Scientist: The target is a PglD N-terminal domain-containing protein from Listeriaceae.

Its sequence is: MKNVIIVGAGGHSKVAQECIQQQGEYKIVGILDNKFTAYEKIGEQFYAPFTDFEQFKNETDYWFIAIGDNKVRAKVAEQLGDVAYATIIHPTAIVSQTATIEPGSIIMPVTVIQPDAIVGRHTIINTGAIIEHDVIISESAHISPRATITGGVKIGTCVHVGAAAVVNPQVQLGDYSIIGAGAVVTANTEPHQTYVGIPARKLEK

The starting nanobody is: QLQLVESGGGLVQAGGSMRLSCAASRNIKDNPVGWHRQAPGKQRELVAKINDQGIGSADSVKGRFTISRDNTKNTVYLQMNSLKVEDTAVYYCAAVDFAEADRYWGQGTQVTVSS

The predicted pose of the binder on its target:
Amino acid sequence: MKNVIIVGAGGHSKVAQECIQQQGEYKIVGILDNKFTAYEKIGEQFYAPFTDFEQFKNETDYWFIAIGDNKVRAKVAEQLGDVAYATIIHPTAIVSQTATIEPGSIIMPVTVIQPDAIVGRHTIINTGAIIEHDVIISESAHISPRATITGGVKIGTCVHVGAAAVVNPQVQLGDYSIIGAGAVVTANTEPHQTYVGIPARKLEK
Amino acid sequence: QLQLVESGGGLVQAGGSMRLSCAASRNIKDNPVGWHRQAPGKQRELVAKINDQGIGSADSVKGRFTISRDNTKNTVYLQMNSLKVEDTAVYYCAAVDFAEADRYWGQGTQVTVSS
Repeated sequence: MKNVIIVGAGGHSKVAQECIQQQGEYKIVGILDNKFTAYEKIGEQFYAPFTDFEQFKNETDYWFIAIGDNKVRAKVAEQLGDVAYATIIHPTAIVSQTATIEPGSIIMPVTVIQPDAIVGRHTIINTGAIIEHDVIISESAHISPRATITGGVKIGTCVHVGAAAVVNPQVQLGDYSIIGAGAVVTANTEPHQTYVGIPARKLEK
Repeated sequence: QLQLVESGGGLVQAGGSMRLSCAASRNIKDNPVGWHRQAPGKQRELVAKINDQGIGSADSVKGRFTISRDNTKNTVYLQMNSLKVEDTAVYYCAAVDFAEADRYWGQGTQVTVSS
């Protein structure tokens, strides 16, 4: 059983911890969040402020960043530096043998990841999402519950695809773009822009 | 642009061993790399993969093929042991570049296993 320290103690962390426990490959030895004001050990787990993370680098085999916000999760990864990350895959996920899931990512219950798909580091593939063949998802993305990413789609860094959205085949989503819940994306998106609707259109400001 | 060049293929008798090399044009420490093969008339299939935390291999080659890398040489290797005639294929290496959200392929190297 491999030891893991979790960063984050919010709502997403509750879901992540349950997924880790059901996977049964990692033992949670500590949880870091700045809402904890001091080190405290309760049972077999310790709790401490995230700002103390350097003290714990030799106390664990792996780290996992259980923070839902893409940019915050990416920032924490930068702060931790050169550490090893757990890869969390729920037992009910169906993951092709030819798919690759990079470290720090979490694959939630009832997901499907088809052949030759690539999921980049620190990415959240949320409950019931479908990742079709040959999809490439870059780092720190979030594919929300029931989203469908169809064949050959390329998803940039820190992209957020909203719940139940559909992305048409071969579409490319620019870095930091946001796809509204229920949207149907029929064309490439520009970086740092929000797209909503059916068909999805850039949200004007 | 990332470039990959395979070498080390050729003719080998069944039961023999061979090592393939995949030389990258730059550091690929943070890039997942896979070896794929395509036999005549068949679809390309992944046979082994490596990232910074581990390795994996397809069931059809498990225990016989081992992927490794030398980051000081920007090179990924496929050690193939106990070769079988059905291992005959063109072998390709591929690396993922997340900055471009794309996969880059080498030109391939032929491996022929004779009985």

Colleague: Every structure and binding outcome here comes from prediction rather than measurement.

Scientist: In the binder's CDR3, A101 lightly brushes target I136, S138, K154 and I155. Does A to F at position 101 strengthen binding?

Colleague: No, predicted binding gets far weaker, so the starting design remains our reference, the best so far. The variant cannot be placed reliably on the target. A rigid aromatic ring may fit this spot poorly.

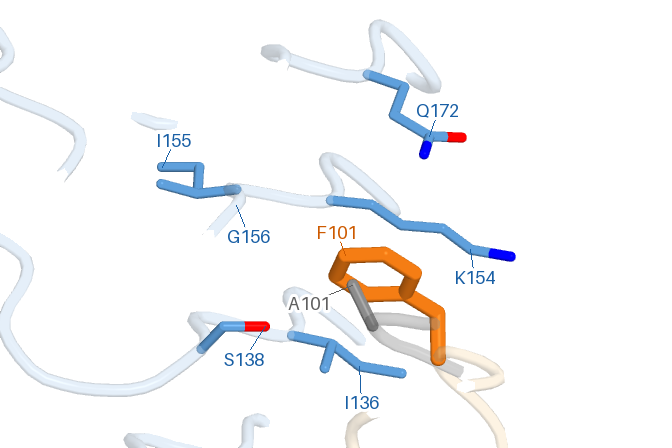
A to F at position 101, with the old side chain gray, the new one orange, and target residues including I136, S138 and K154 blue. In every panel, a dashed line is a polar contact in that particular model; some don't hold up in repeat predictions, and the text doesn't count them.

Scientist: Binder F98, in CDR3, rests against target E102, I118, G120, I137 and S138, and its backbone hydrogen-bonds to S138. Binder R103 bonds to the backbone of target D116. Will F to L at position 98 with R to H at position 103 let the binder engage more strongly?

Colleague: No, far less strongly in the prediction. No dependable bound arrangement emerges. Leucine offers less packing surface and histidine less reach, but this step cannot separate their effects.

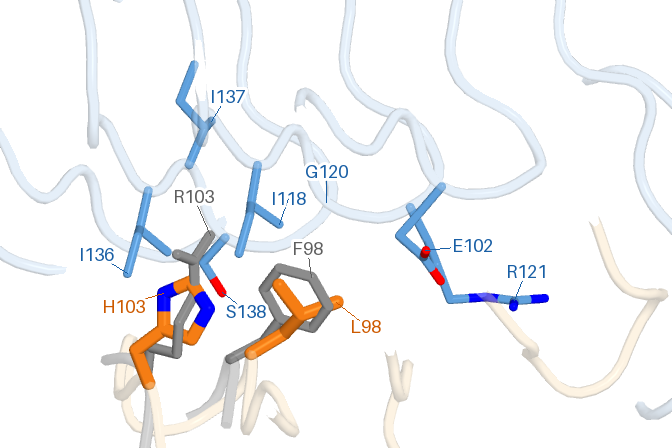
F to L at position 98 and R to H at position 103, with target E102, I118, I137 and S138.

Scientist: Were the binder to carry only F to Y at position 98, changing that ring beside target I118 and G120, how would it fare?

Colleague: Likely far worse than the reference, with no trustworthy placement. Tyrosine adds just a hydroxyl, which suggests that the site lacks either room or a partner for that polar group.

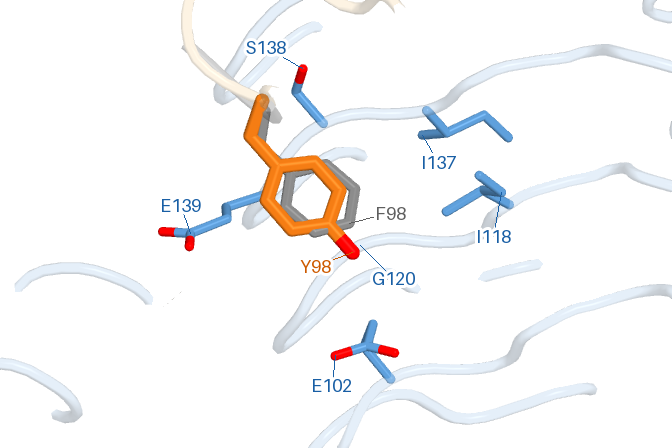
F to Y at position 98, with target E102, I118, G120 and S138.

Scientist: In CDR2, binder D52 forms a salt bridge with target R121. Binder Q53 lies against target A84, Y85 and P103, hydrogen-bonding to the Y85 backbone. Would D to L at position 52 with Q to A at position 53 count as affinity-maturing?

Colleague: Yes, the pair matures predicted affinity and becomes the reference. L52 meets target P103, A53 only grazes it, and binder K49 gains a hydrogen bond to the backbone of target Q97. Nonpolar contact with proline may outweigh the lost polar links, though neither replacement can take sole credit.

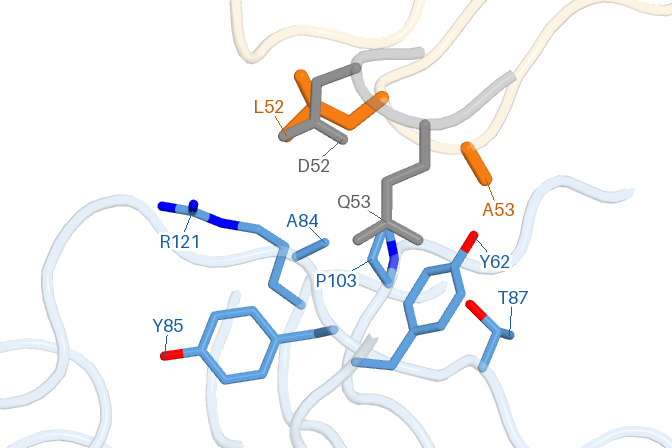
D to L at position 52 and Q to A at position 53, with target A84, Y85, P103 and R121.

Scientist: Binder R103, in CDR3, hydrogen-bonds to the backbone of target D116. Would R to Y at position 103 make the binder better?

Colleague: Probably not; it looks worse. Tyrosine lies against target I118 and I136 but loses that bond. With target D116 and D134 nearby, a positive side chain plausibly suits the site better.

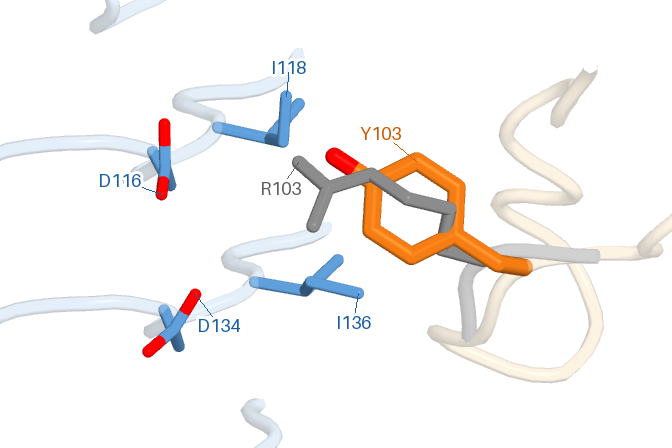
R to Y at position 103, with target D116, I118, D134 and I136.

Scientist: Binder K49, in CDR2, bonds to the backbone of target Q97 and A99. Could K to S at position 49 weaken the interaction?

Colleague: Yes, it is predicted to weaken it. Serine keeps no lasting contact, although binder A53 settles against target P103. Serine is probably too short to reach the carbonyls that accept lysine's hydrogen bonds.

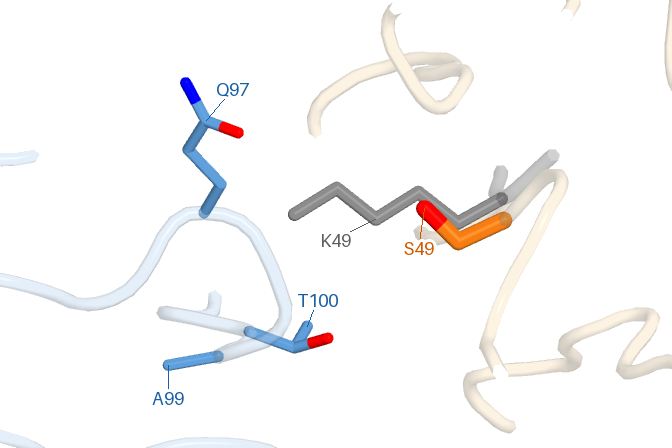
K to S at position 49, with target Q97, A99 and T100.

Scientist: Binder A53 grazes target P103, and binder A101 skims the patch around target K154. Does A to Y at position 53 with A to R at position 101 strengthen binding?

Colleague: No, computed binding gets far weaker. The complex is too uncertain to read contacts from. Both replacements add considerable bulk, and this step alone cannot assign blame.

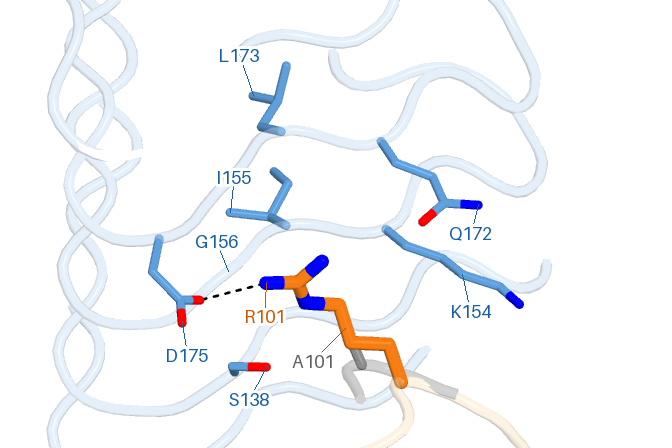
A to R at position 101, with target S138, K154 and D175.

Scientist: Binder D30, in CDR1, just reaches target E102. Will D to L at position 30, with A to R at position 101 beside target K154, let the binder engage more strongly?

Colleague: No, about as strongly by prediction, so the reference stays. R101 lies along target K154 and G156, bonds to K154 through its own backbone and forms a salt bridge with D175. Binder L30 brushes target E102 and R121, and binder F98 adds target I136. Arginine seems tolerable, which casts suspicion on Y53 in the previous step, unless L30 compensates here.

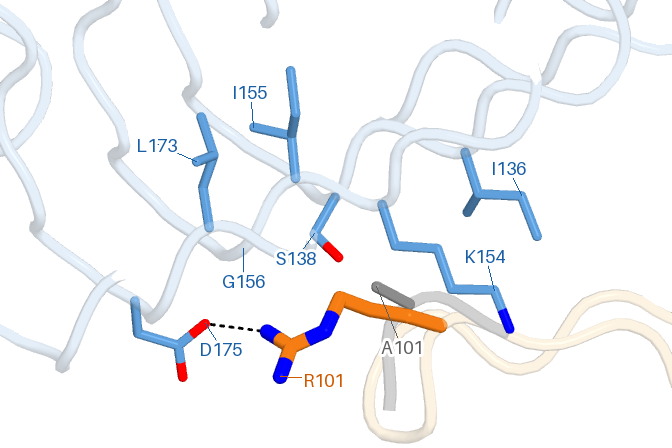
A to R at position 101, with target K154, G156 and D175.

Scientist: Take D to Y at position 30, at the edge of target E102, with K to H at position 49, which bonds to target Q97 and A99. How would that binder fare?

Colleague: Likely far worse than the reference, and without a credible docked position. Losing lysine's reach would fit the serine result, but the tyrosine may contribute too.

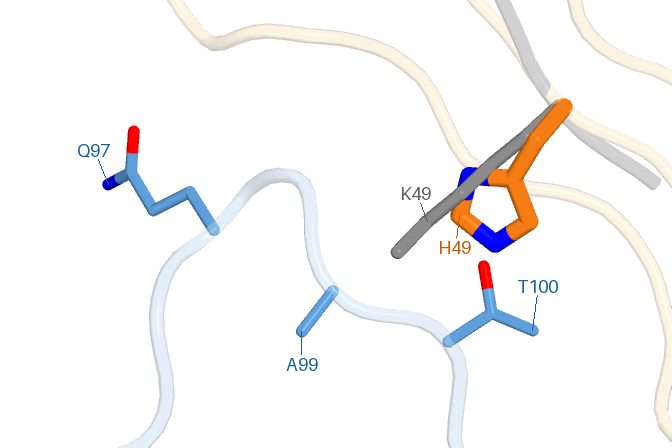
K to H at position 49, with target Q97, A99 and T100.

Scientist: Binder N51, in CDR2, sits against target E102 and hydrogen-bonds to it. Would N to Y at position 51 be an affinity-maturing replacement?

Colleague: No, it sharply erodes predicted affinity. There is no reliable arrangement to inspect, but a large ring may crowd the glutamate and hold CDR2 away.

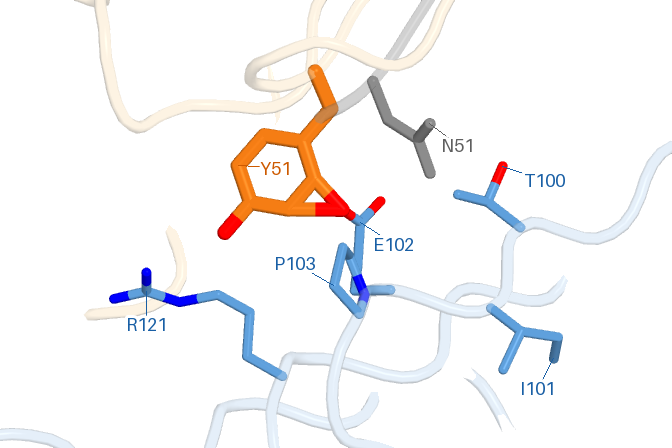
N to Y at position 51, with target T100, E102 and P103.

Scientist: Would A to Q at position 101, where alanine only skims target I136, S138, K154 and I155, make the binder better?

Colleague: Probably not; it looks worse. Glutamine leans on target K154, bonds to it through its own backbone, and bonds to the backbone of target I155. Binder P32, A53 and F98 also gain contacts, so the contacts do not explain the decline.

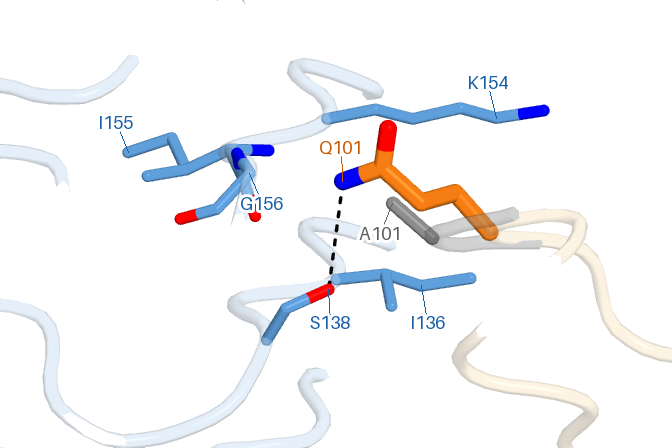
A to Q at position 101, with target S138, K154 and I155.

Scientist: Binder D30 grazes target E102, while binder R103 bonds to target D116. Could D to E at position 30 with R to K at position 103 weaken the interaction?

Colleague: Unlikely; it is expected to stay similar, and the reference is unchanged. E30 forms a salt bridge with target R121, while K103 only brushes target D116, I118 and I136. Both charges are preserved, and a gain at one site may offset a loss at the other.

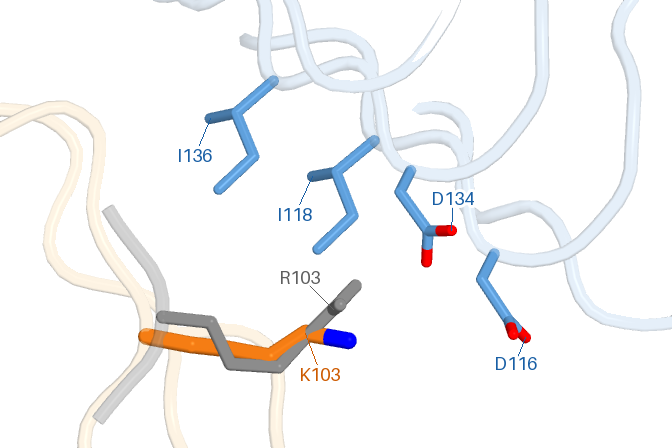
R to K at position 103, with target D116, I118, D134 and I136.

Scientist: Binder L52 rests on target P103, and binder D102, in CDR3, forms a salt bridge with target K154. Does L to P at position 52 with D to W at position 102 strengthen binding?

Colleague: No, modelled binding gets far weaker, with no convincing placement. Tryptophan removes the charge that pairs with K154, and proline restricts the CDR2 backbone. Either could be responsible.

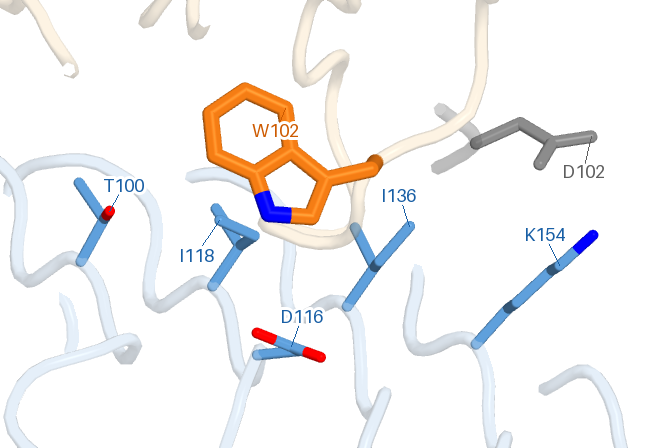
D to W at position 102, laid onto the earlier design's pose, with target I118, I136 and K154.

Scientist: Will L to G at position 52, removing the side chain on target P103, with A to P at position 101, loosely touching target K154, let the binder engage more strongly?

Colleague: No, about as strongly in the prediction, so neither is kept. G52 scarcely reaches target E102 and P103, while P101 presses against target K154. Binder P32 and F98 pick up target T100 and I136 respectively, perhaps helping to balance the missing leucine.

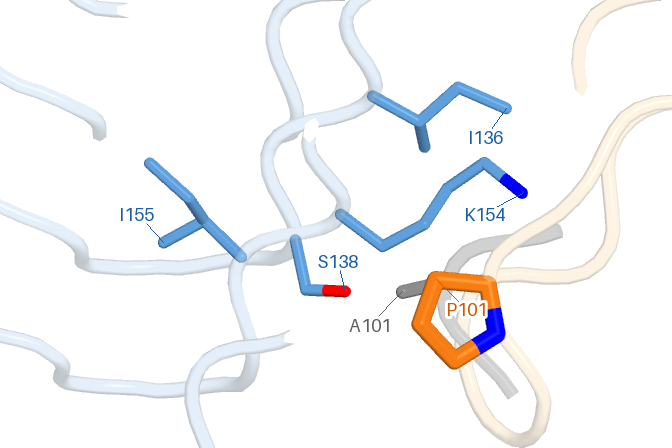
A to P at position 101, with target I136, S138 and K154.

Scientist: Were the binder to carry N to S at position 51, where asparagine both touches and hydrogen-bonds to target E102, how would it fare?

Colleague: Likely far better than the reference, which it now replaces. Serine keeps the bond, and the backbones of binder L52 and A53 now bond to E102 too. L52 also reaches target R121, while binder P32 loses its E102 contact. The smaller side chain probably lets the loop close around the carboxylate, consistent with tyrosine's poor showing.

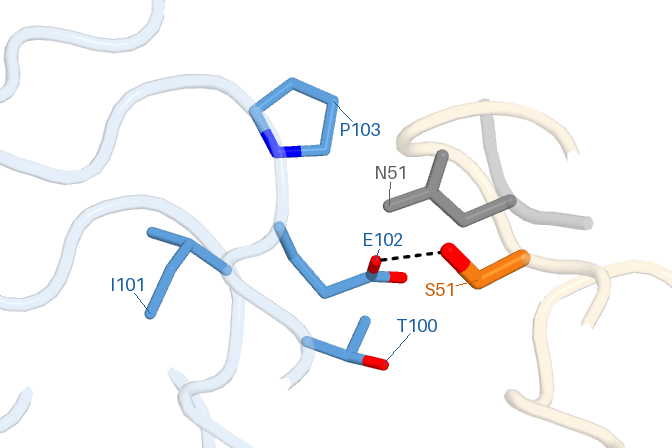
N to S at position 51, with target T100, E102 and P103.

Scientist: In this reference, binder A101 sits against target K154. Would A to T at position 101 count as affinity-maturing?

Colleague: Yes, it matures predicted affinity and is carried forward. Threonine nestles against target I136, K154 and I155 and hydrogen-bonds to S138, though binder V96 loses touch with I136. Its compact branch seems to supply a methyl and a hydroxyl at just the distance this patch needs.

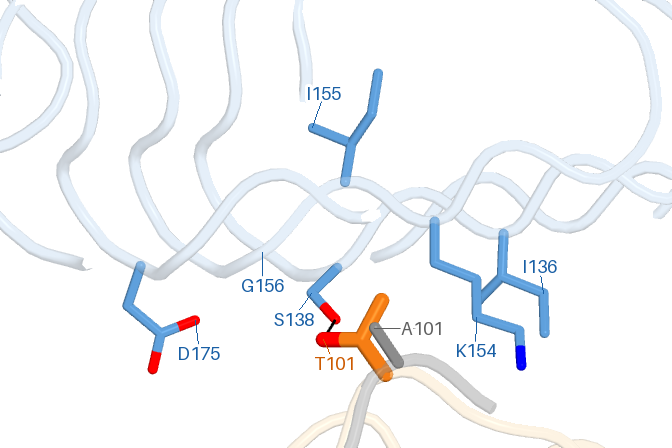
A to T at position 101, with target I136, S138, K154 and I155.

Scientist: Binder T101 holds those contacts, while binder L52 touches target P103 and R121 and bonds through its backbone to E102. Would L to D at position 52 with T to Q at position 101 make the binder better?

Colleague: Probably not; it looks far worse. D52 keeps the backbone bond and P103 contact and forms a salt bridge with R121, but brings negative charge close to E102. Binder A53 loses its bond to E102, and binder F98 its contact there. Q101 bonds to the backbones of target K154 and L173 in place of S138. Charge repulsion and the loss of threonine's fit may both matter.

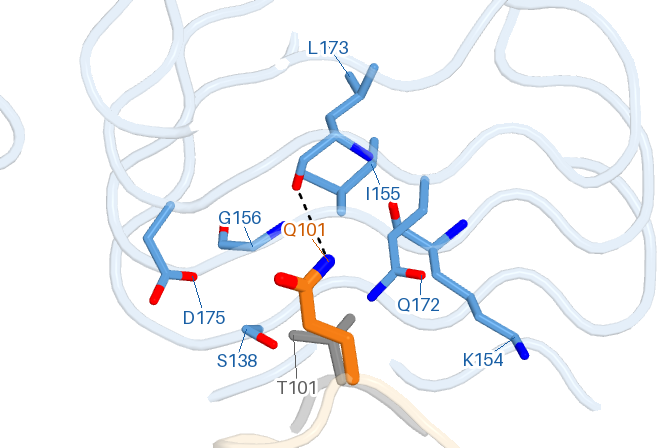
T to Q at position 101, with target S138, K154, I155 and L173.

Scientist: Which design comes out best overall?

Colleague: The one carrying S51, L52, A53 and T101, predicted to bind far better than the start, with a confidently modelled interface.

Its sequence is: QLQLVESGGGLVQAGGSMRLSCAASRNIKDNPVGWHRQAPGKQRELVAKISLAGIGSADSVKGRFTISRDNTKNTVYLQMNSLKVEDTAVYYCAAVDFAETDRYWGQGTQVTVSS

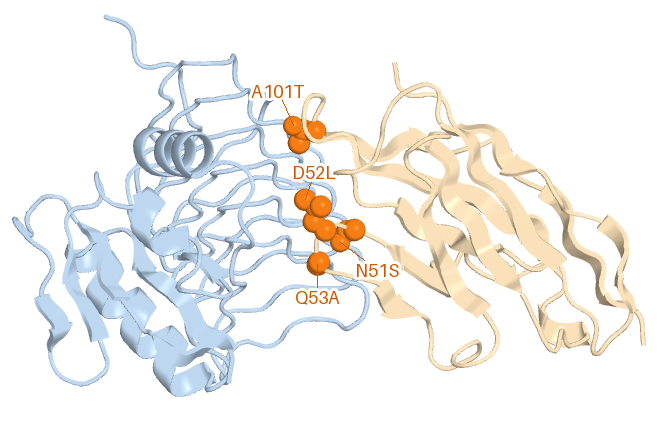
The whole final complex, with the target pale blue, the binder pale orange and the side chains that differ from the start as orange spheres.

Scientist: What does this target want from a binder?

Colleague: In CDR2, the predictions favor a small hydrogen-bonding serine at 51, which joins the backbone of 52 and 53 around target E102. Leucine at 52 and alanine at 53 are favored as a pair, along with a long lysine at 49 to reach the backbone of target Q97 and A99.

In CDR3, they favor phenylalanine at 98 against target I118, G120 and I137, and compact threonine at 101 beside target S138. Charges are complementary in the best design: binder D102 pairs with target K154, and binder R103 with target D134 while bonding to the D116 backbone. Binder L46 and V96 add packing against target T98 and I118, though neither is varied here.

The predictions disfavor tyrosine at 51, 98 or 103, serine at 49, and phenylalanine or glutamine at 101. Negative charge at 52 and loss of the charge at 102 also look risky, though that evidence comes only from paired replacements. Extra contacts alone do not ensure a better predicted binder.